A tryptophan in a loop of the target, a SKP1-like protein from Petrosaviidae, offered the most distinctive surface at this site: a broad aromatic ring for a binder to pack against. The binder was a nanobody, numbered here sequentially along its chain. All structures and outcomes below were computed, and none was tested experimentally.

Target sequence: MSPEASKKLEPPKMVVLRAYGGAEFEVDVVVASQSGTIKNMIDDGWSVESGVPLPNVEGPVLAKMVEYWKRHVEGGGEEELKEWDKGFVEREKQDLLVITMAAHYLDSQPLFELCCQAVADTIKDMAVEDVREYFGIENDFTPEEERKMRVAHSWAFQ

Starting nanobody: EVQLVESGGGLVQPGGSLRLSCAASGRTSSINHMGWFRQAPGQEREFVALINRDDGRPDYSDSAKGRFTISRDNAKNTVYLQMNSLKPEDTGVYFCAALRRRGPQQWYWGQGTQVTVSS

Here is the predicted structure of the unmutated complex.
């Protein structure tokens, strides 16, 4: 937002995000820029009007990420944000791994770290066999992504 | 690590057709989408079409729907863009693009091929 006296007040600049499957989200550029990947695409001259394709993120997952980004652009007190984040993770518990992967994919580092910690908390008391099932053989996590989540678990047992 | 080679650009009259090809080489198992973006002078790079290499499902921009068809030949690691009913506003450099399957998002780009639609 520009408060300069020489400019009239304008609506926020918007970008269209195109998820896998064709769902489109018109999002404030400031909000979408919480994703380093999306910010870089916009900065590199991708057309915000024709849409920024994100073909590795499904619509429902992208919607949840946009909700997170909006809340964190709005901001607030440190304790208020911590409570909101705790609630977000609890509400999205069923999709936590998918959101974690998308946050890594889109370089949404604060969301990625929040989700990694939540995954670590989820698996900390599981037997090895249950941990393997939780991650699933079919998931497309890279070894680096999986290691990051396991390292958060290891730190819990220091 | 992935190289993309385009062909098929050229000069064509309005209403004409062109078929673009893009062959991928290198670590092609690491990419899951291929397609095209275009850029006219003084304009931002614009999405045209993408195809999912795993299931063949295409996605088109509004300007491409009904006129352009993207297809794949996975045996040749190649995608094609059949462009029909071309208009002067389709003029630009068409870049082949491929998207990395895993990890942080990364696009690979070809060098571009010129498409000019003019009388």
């Amino acid at each position: 937002m520009s408060p300069e006296a020489s400019k009239k007040l304008e609506p926020p600049k918007m970008v269209v995000l195109r998820a896998y499957g064709g769902a489109e989200f018109e999002v404030d550029v400031v909000v979408a820029s919480q994703s380093g990947t999306i910010k870089n695409m916009i900065d590199d001259g991708w057309s915000v009007e024709s849409g920024v394709p994100l073909p590795n993120v499904e619509g429902p997952v992208l919607a949840k990420m946009v909700e997170y980004w909006k809340r964190h652009v709005e901001g607030g007190g440190e304790e208020e944000l911590k409570e909101w984040d705790k609630g977000f993770v609890e509400r999205e518990k069923q999709d936590l791994l998918v959101i974690t992967m998308a946050a890594h994919y889109l370089d949404s580092q604060p969301l990625f770290e929040l989700c990694c910690q939540a995954v670590a908390d989820t698996i900390k008391d599981m037997a090895v066999e249950d941990v393997r099932e939780y991650f699933g053989i079919e998931n497309d996590f890279t070894p680096e992504e999986e290691r990051k989540m396991r390292v958060a678990h290891s730190w819990a047992f220091q | 690590e992935v190289q993309l080679v385009e062909s098929g650009g050229g000069l064509v009259q309005p209403g004409g057709s062109l078929r673009l090809s893009c062959a991928a080489s290198g670590r092609t198992s690491s990419i899951n989408h291929m397609g095209w973006f275009r850029q006219a002078p003084g304009q931002e790079r614009e999405f045209v079409a993408l195809i999912n290499r795993d299931d063949g499902r295409p996605d088109y921009s509004d300007s491409a729907k009904g006129r352009f068809t993207i297809s794949r030949d996975n045996a040749k690691n190649t995608v094609y863009l059949q462009m029909n009913s071309l208009k002067p506003e389709d003029t630009g450099v068409y870049f082949c693009a491929a998207l990395r399957r895993r990890g942080p998002q990364q696009w690979y780009w070809g060098q571009g091929t010129q498409v000019t639609v003019s009388s």

At the start, the binder's Phe37, Glu44, Trp107 and Trp109 packed against that tryptophan, Trp46. The binder's three variable loops, CDR1 to CDR3, reached other target residues, including Arg18, Tyr20, Pro55, Asn56 and Tyr105.

The first trial changed the binder's Asp59 to Gly in CDR2, and the outcome was a large predicted loss of binding. The aspartate had formed a salt bridge with the target's Arg18. Glycine has no side chain to pair with that charge and also loosens the backbone, and the complex could no longer be modelled reliably.

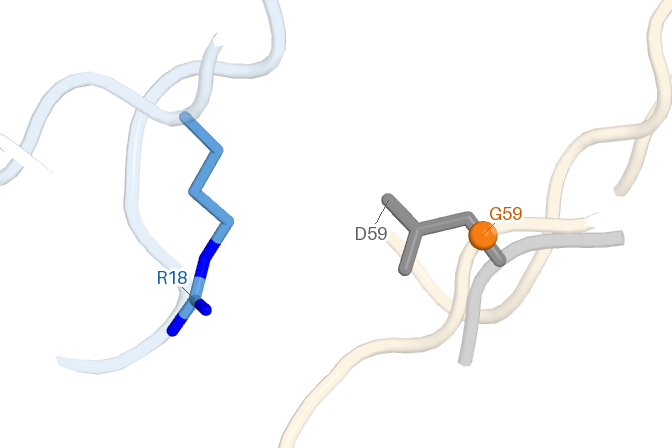
Asp59 to Gly beside the target's Arg18, with the old side chain gray, the new residue orange and the target blue, as in every close-up. Throughout, dashed lines are the polar contacts of just the one model drawn; only those that persist from model to model count as bonds in the text.

In the model, Asp59 to Ser appeared to leave the binder worse at binding, though less drastically. Serine is short and uncharged, and it held no lasting contact with the target. Both replacements therefore pointed to the value of a negative charge facing the target's Arg18, and Asp59 stayed.

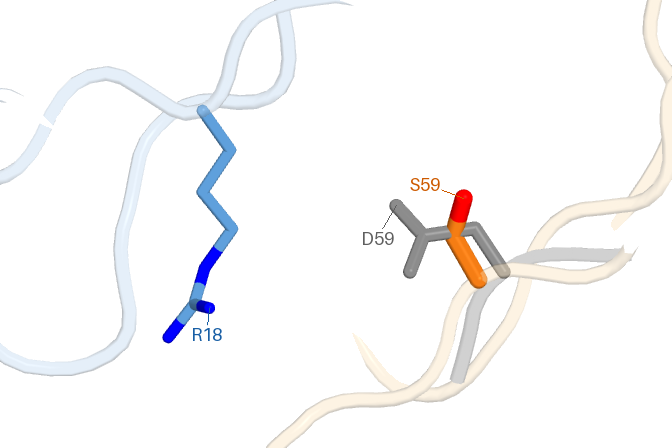
Asp59 to Ser, with the target's Arg18.

Following Arg102 to Ser in CDR3, the binder was predicted to bind about as strongly as before. The arginine had packed against the target's Asp140 and formed a salt bridge with it, whereas serine made no consistent contact. Evidently not every salt bridge matters equally. The starting sequence remained the best design so far.

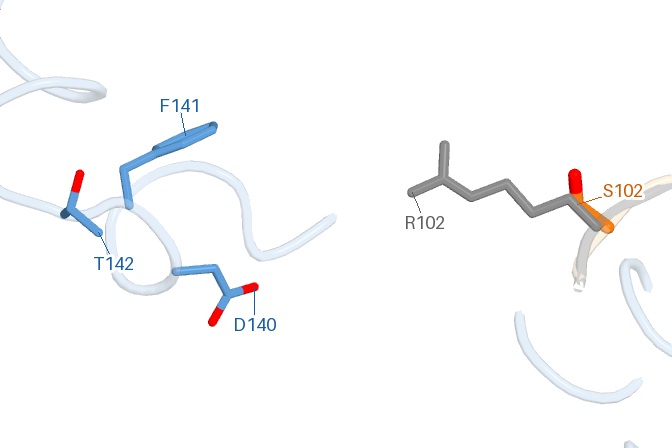
Arg102 to Ser, with the target's Asp140, Phe141 and Thr142.

The next trial combined Arg53 to Val and Arg57 to Tyr in CDR2 with Arg101 to Lys in CDR3, and was expected to raise affinity. Position 53 stayed clear of the target, position 57 still only grazed the target's Tyr20 and Gly21, and position 101 still brushed its Asn56. The binder's Asn52 even lost its hydrogen bond to Tyr20, and Trp107 its packing on the target's Pro55. The contacts did not explain the gain, but all three replacements were carried forward.

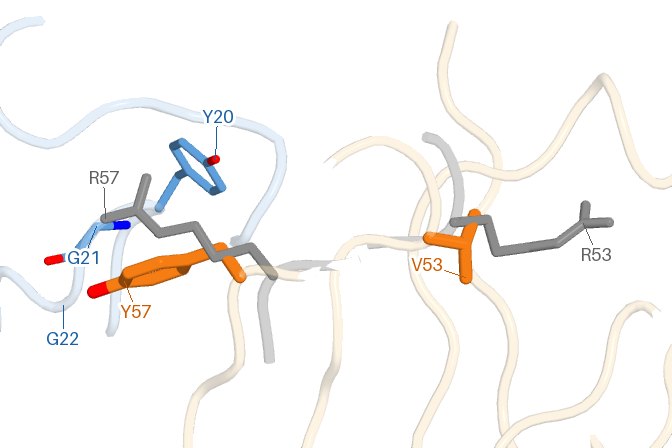
Arg57 to Tyr and Arg53 to Val, with the target's Tyr20, Gly21 and Gly22.

Relative to this new best design, His33 to Leu in CDR1 with Lys101 to Arg seemed to strongly disfavor complex formation, leaving no dependable modelled pose. The histidine had both packed on the target's Pro55 and hydrogen-bonded to its Asn56, and a leucine side chain cannot form such a bond. The lysine had only skimmed Asn56, making position 33 the likelier cause, although it was not tested alone.

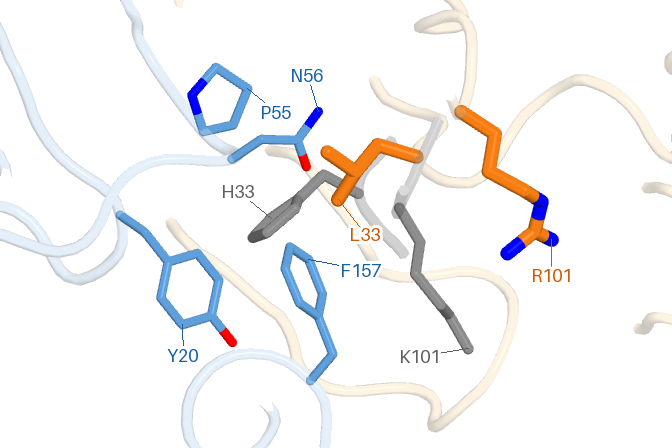
His33 to Leu and Lys101 to Arg, with the target's Tyr20, Pro55, Asn56 and Phe157.

For Asn52 to His in CDR2 with Arg102 to Pro, the computed outcome was a loss of binding. Histidine packed on the target's Tyr20, which asparagine had only grazed, and packing on the target's Pro55 increased. However, proline gave up the arginine's contacts with the target's Asp140 and scarcely reached its Thr142, while the binder's Arg100 lost a backbone hydrogen bond to the target's Asn56. Proline's rigid ring may have strained CDR3, but either replacement could have been responsible, and neither was kept.

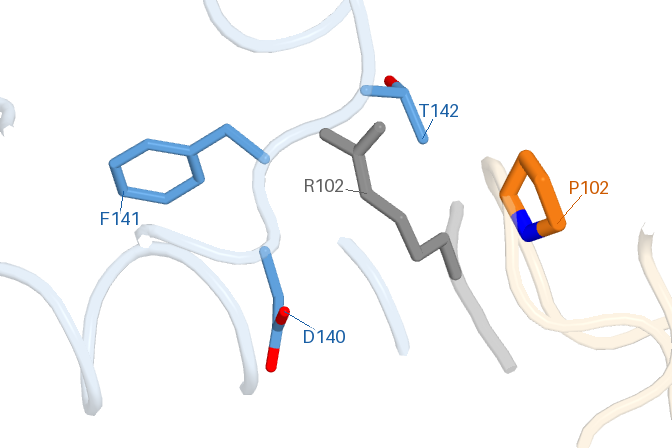
Arg102 to Pro, with the target's Asp140, Phe141 and Thr142.

Arg102 to Ile appeared to leave the modelled binder no better or worse. The arginine's hydrogen bond to the backbone of the target's Asp140 disappeared, as did its packing there and on Thr142, while the binder's Tyr57 settled against the target's Tyr20. As with serine, the contacts of position 102 looked dispensable. The best design so far was unchanged.

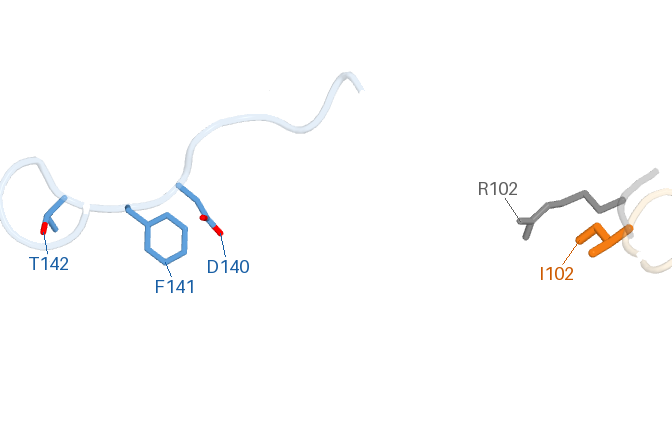
Arg102 to Ile, with the target's Asp140, Phe141 and Thr142.

Following Leu99 to Met and Gly103 to Asn, both in CDR3, the binder was predicted to bind far more weakly, with no trustworthy placement on the target. Leucine had packed on the target's Pro55, and glycine had lightly touched its Tyr105 and Thr142. The longer methionine may have fitted poorly, or the loop may have needed a bend that glycine makes easily. The trial could not separate these possibilities.

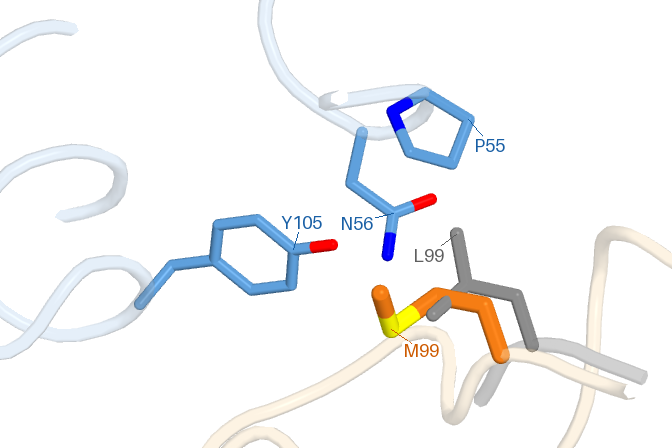
Leu99 to Met, with the target's Pro55, Asn56 and Tyr105.

Arg102 to Asp together with Gln105 to Met in CDR3 was expected to raise affinity. The aspartate held no contact with the target. Methionine kept the glutamine's packing on the target's Thr37 and Tyr105 and its backbone hydrogen bond with that tyrosine, and also reached the target's Met41 and Leu54. A flexible, nonpolar side chain suits such neighbours, though this alone did not establish it as the cause. The binder's Arg100 lost its bond to the target's Asn56. Both replacements entered the best design so far.

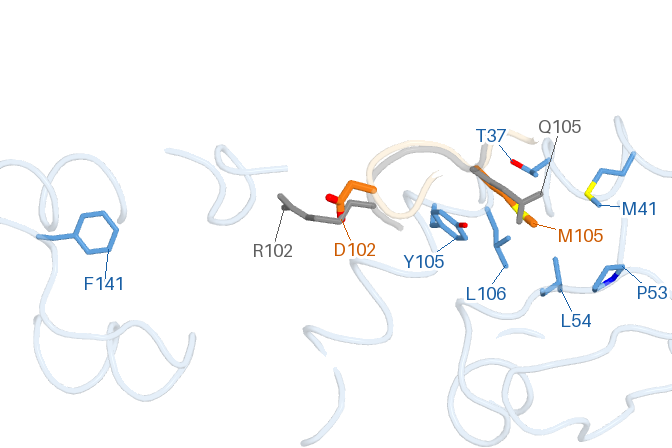
Gln105 to Met and Arg102 to Asp, with target residues including Thr37, Met41, Leu54, Tyr105 and Phe141.

Against that design, Leu50 to Ile in CDR2, Asp59 to Glu and Arg100 to Ile in CDR3 seemed to strongly disfavor the modelled complex. Position 50 shifted from the target's Pro53 to its Pro55. Glutamate, one carbon longer than aspartate, bonded to the backbone of the target's Gly21 instead of pairing with Arg18, so charge alone did not secure the salt bridge. Backbone hydrogen bonds from the binder's position 100 to the target's Tyr105, and from its Tyr60 to the target's Arg18, also vanished.

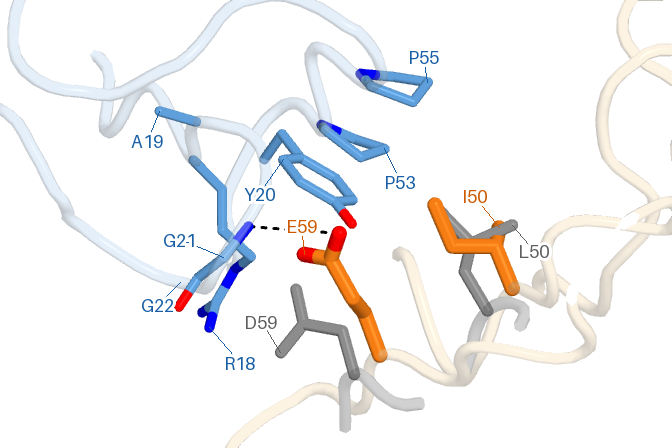
Asp59 to Glu and Leu50 to Ile, with target residues including Arg18, Gly21, Pro53 and Pro55.

The predicted outcome of Leu50 to Ile alone was no real change in binding, and it was not retained. Isoleucine gave up the packing on the target's Pro53 and only brushed Pro55. Since this was tolerated, the preceding loss probably involved position 59, position 100 or both.

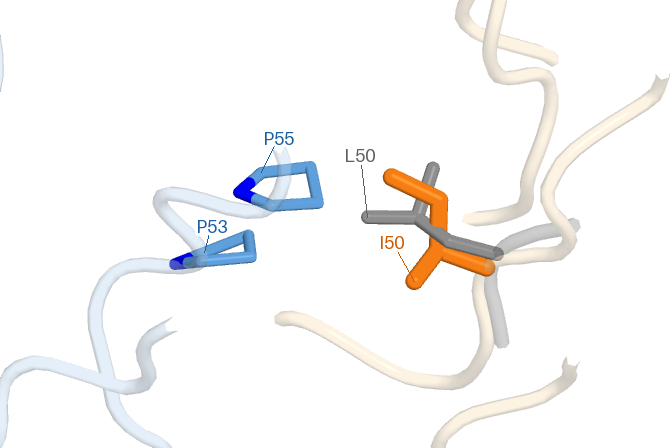
Leu50 to Ile, with the target's Pro53 and Pro55.

In the model, Asp54 to Arg in CDR2, Tyr57 to Arg and Lys101 to Arg appeared to leave the binder much worse at binding. Position 54 remained away from the target. Arg57 still packed on the target's Tyr20 and added a hydrogen bond to it, while Arg101 grazed the target's Asn56, Tyr105 and Glu145. These contacts did not account for the loss. The binder became more positively charged and two earlier replacements were undone, but no single cause could be identified.

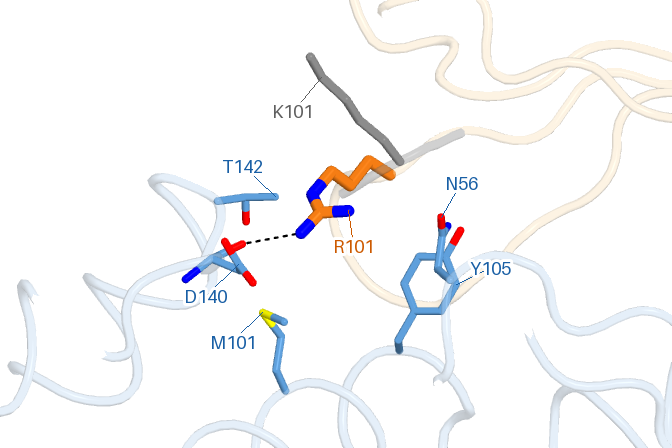
Lys101 to Arg, with target residues including Asn56, Tyr105 and Asp140.

Following Tyr57 to Ser and Met105 to Trp, predicted binding was much weaker. Serine lost the ring's packing against the target's Tyr20. Tryptophan kept the backbone bond with the target's Tyr105, but left Thr37 and Met41 and spread over Pro55, Asn56 and Leu106. The binder's Arg100 lost its backbone bond to that tyrosine, and its Trp107 came off the target's Pro53, suggesting that the bulky ring had displaced CDR3.

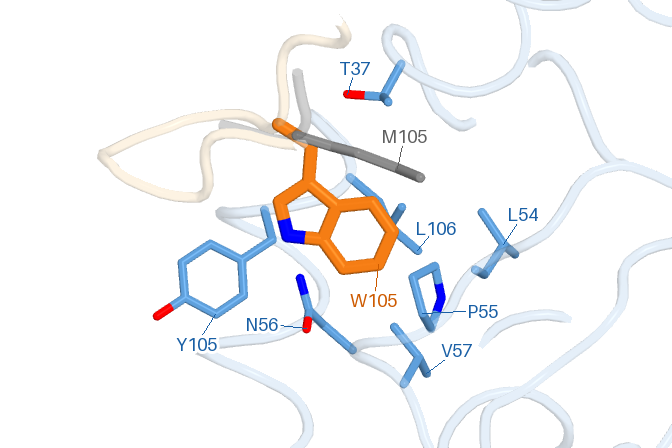
Met105 to Trp, with target residues including Thr37, Leu54, Pro55, Asn56, Tyr105 and Leu106.

Asn32 to Gln in CDR1, Asn52 to Phe and Lys101 to Ile were together expected to lower affinity sharply, and no reliable pose emerged. Of the original residues, only Asn32 had held a firm contact, a hydrogen bond to the target's Asn56. A longer amide might have missed that partner, although the two new hydrophobic side chains could also have been at fault.

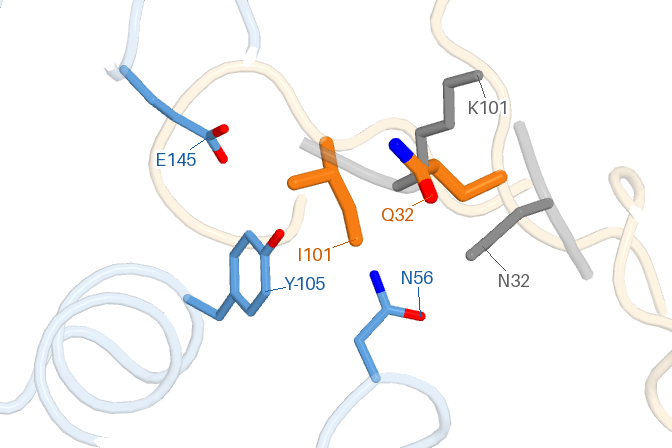
Lys101 to Ile and Asn32 to Gln, with the target's Asn56, Tyr105 and Glu145.

Relative to the best design so far, Met105 to Gln seemed to leave predicted complex formation essentially unaffected. Glutamine lost the target's Met41 and Leu54 but kept the packing on Thr37 and Tyr105 and the backbone bond. Methionine stayed, yet this reversal showed that its extra packing could not by itself be credited with the earlier gain.

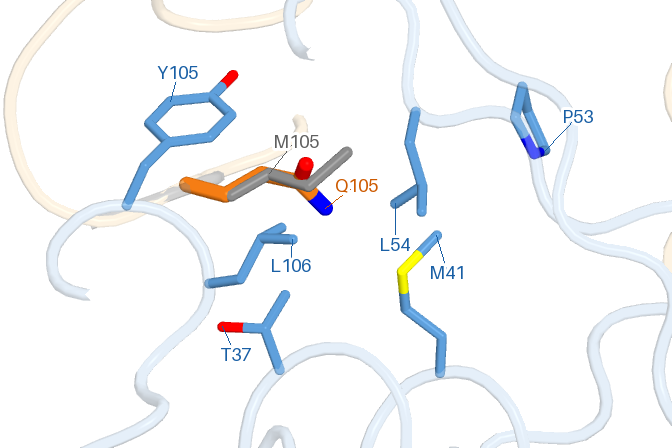
Met105 to Gln, with target residues including Thr37, Met41, Leu54 and Tyr105.

The outcome of His33 to Lys with Tyr57 to Leu was a large computed loss of binding, without a credible pose. Histidine had rested on the target's Pro55 and tyrosine on its Tyr20. Flat rings pack well against proline and other aromatics, and both were removed here, so neither replacement could be blamed individually.

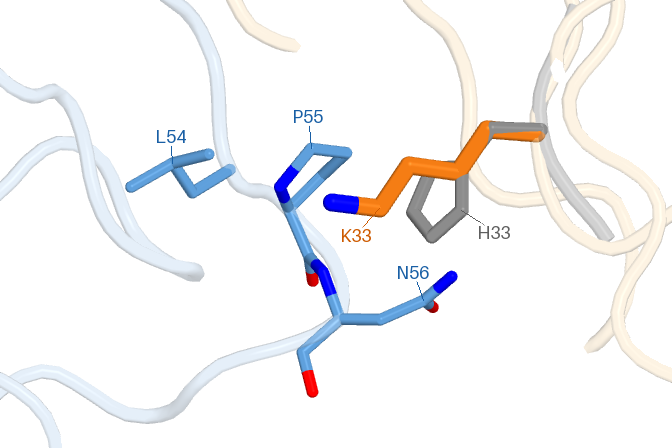
His33 to Lys, laid onto the earlier design's pose, with the target's Leu54, Pro55 and Asn56.

On its own, Met105 to Trp appeared to leave the modelled binder worse at binding. The ring spread over the target's Pro55, Asn56, Val57 and Leu106, but the binder's Arg100 and Trp107 again lost their holds on the target's Tyr105 and Pro53. The binder's Lys65 also came near the like-charged Arg18 of the target. Wider contact at one position apparently cost good contacts nearby. The loss was smaller than when Tyr57 to Ser accompanied it, hinting that the tyrosine contributed.

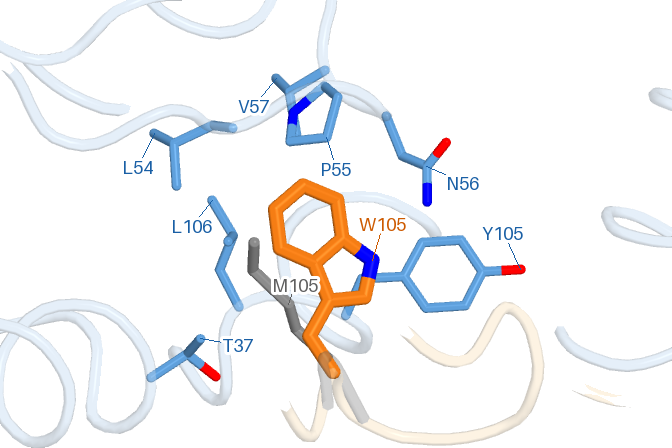
Met105 to Trp, with target residues including Thr37, Pro55, Asn56, Val57, Tyr105 and Leu106.

Following Leu99 to Val, the binder was predicted to bind more strongly, and the replacement was kept. Valine still packed on the target's Pro55. The binder's His33 gained packing on the target's Tyr20, its Asn52 regained a hydrogen bond to that residue, and its Met105 traded the target's Met41 for Pro55. The shorter side chain probably let the surrounding loops settle closer.

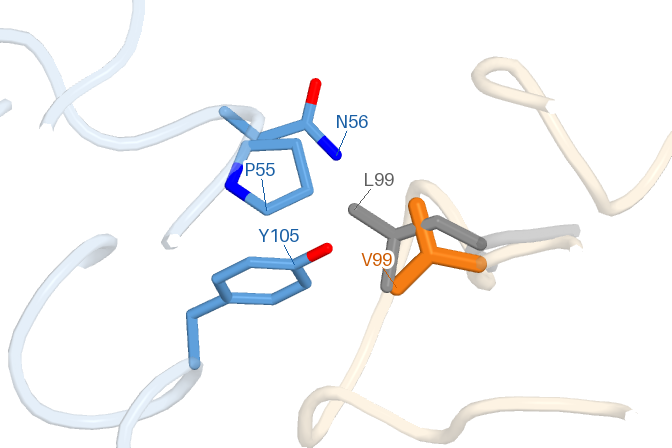
Leu99 to Val, with the target's Pro55, Asn56 and Tyr105.

That design was the best overall, with a confidently modelled interface and far better predicted binding than the start. It carried Arg53 to Val, Arg57 to Tyr, Leu99 to Val, Arg101 to Lys, Arg102 to Asp and Gln105 to Met.

Final nanobody: EVQLVESGGGLVQPGGSLRLSCAASGRTSSINHMGWFRQAPGQEREFVALINVDDGYPDYSDSAKGRFTISRDNAKNTVYLQMNSLKPEDTGVYFCAAVRKDGPMQWYWGQGTQVTVSS

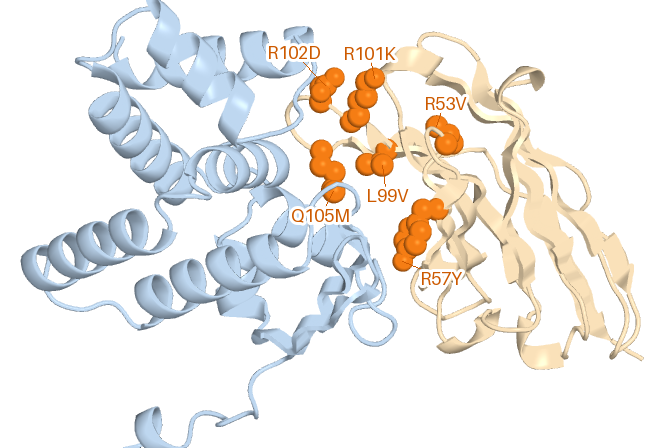
The whole final complex, with the target pale blue, the binder pale orange and side chains that differ from the start as orange spheres.

For this target, the predictions favored a close fit around its Pro55, with a compact valine at binder position 99, and aspartate at binder position 59 to pair with its Arg18. Less certainly, since these were only changed in combination, they favored the binder's Asn32 and His33 facing the target's Asn56 and Pro55, and an aromatic ring at binder position 57 against its Tyr20. Binder position 105 did best with a slender methionine or glutamine, its backbone bonded to the target's Tyr105. The binder's Phe37, Trp107 and Trp109 covered the target's Trp46 in both the starting and final models, but were never varied.

Binder position 102 tolerated several side chains, and position 50 accepted leucine or isoleucine. The predictions argued against removing the charge at position 59, placing tryptophan at position 105, or pursuing extra contacts at the expense of those that held CDR3 against the target.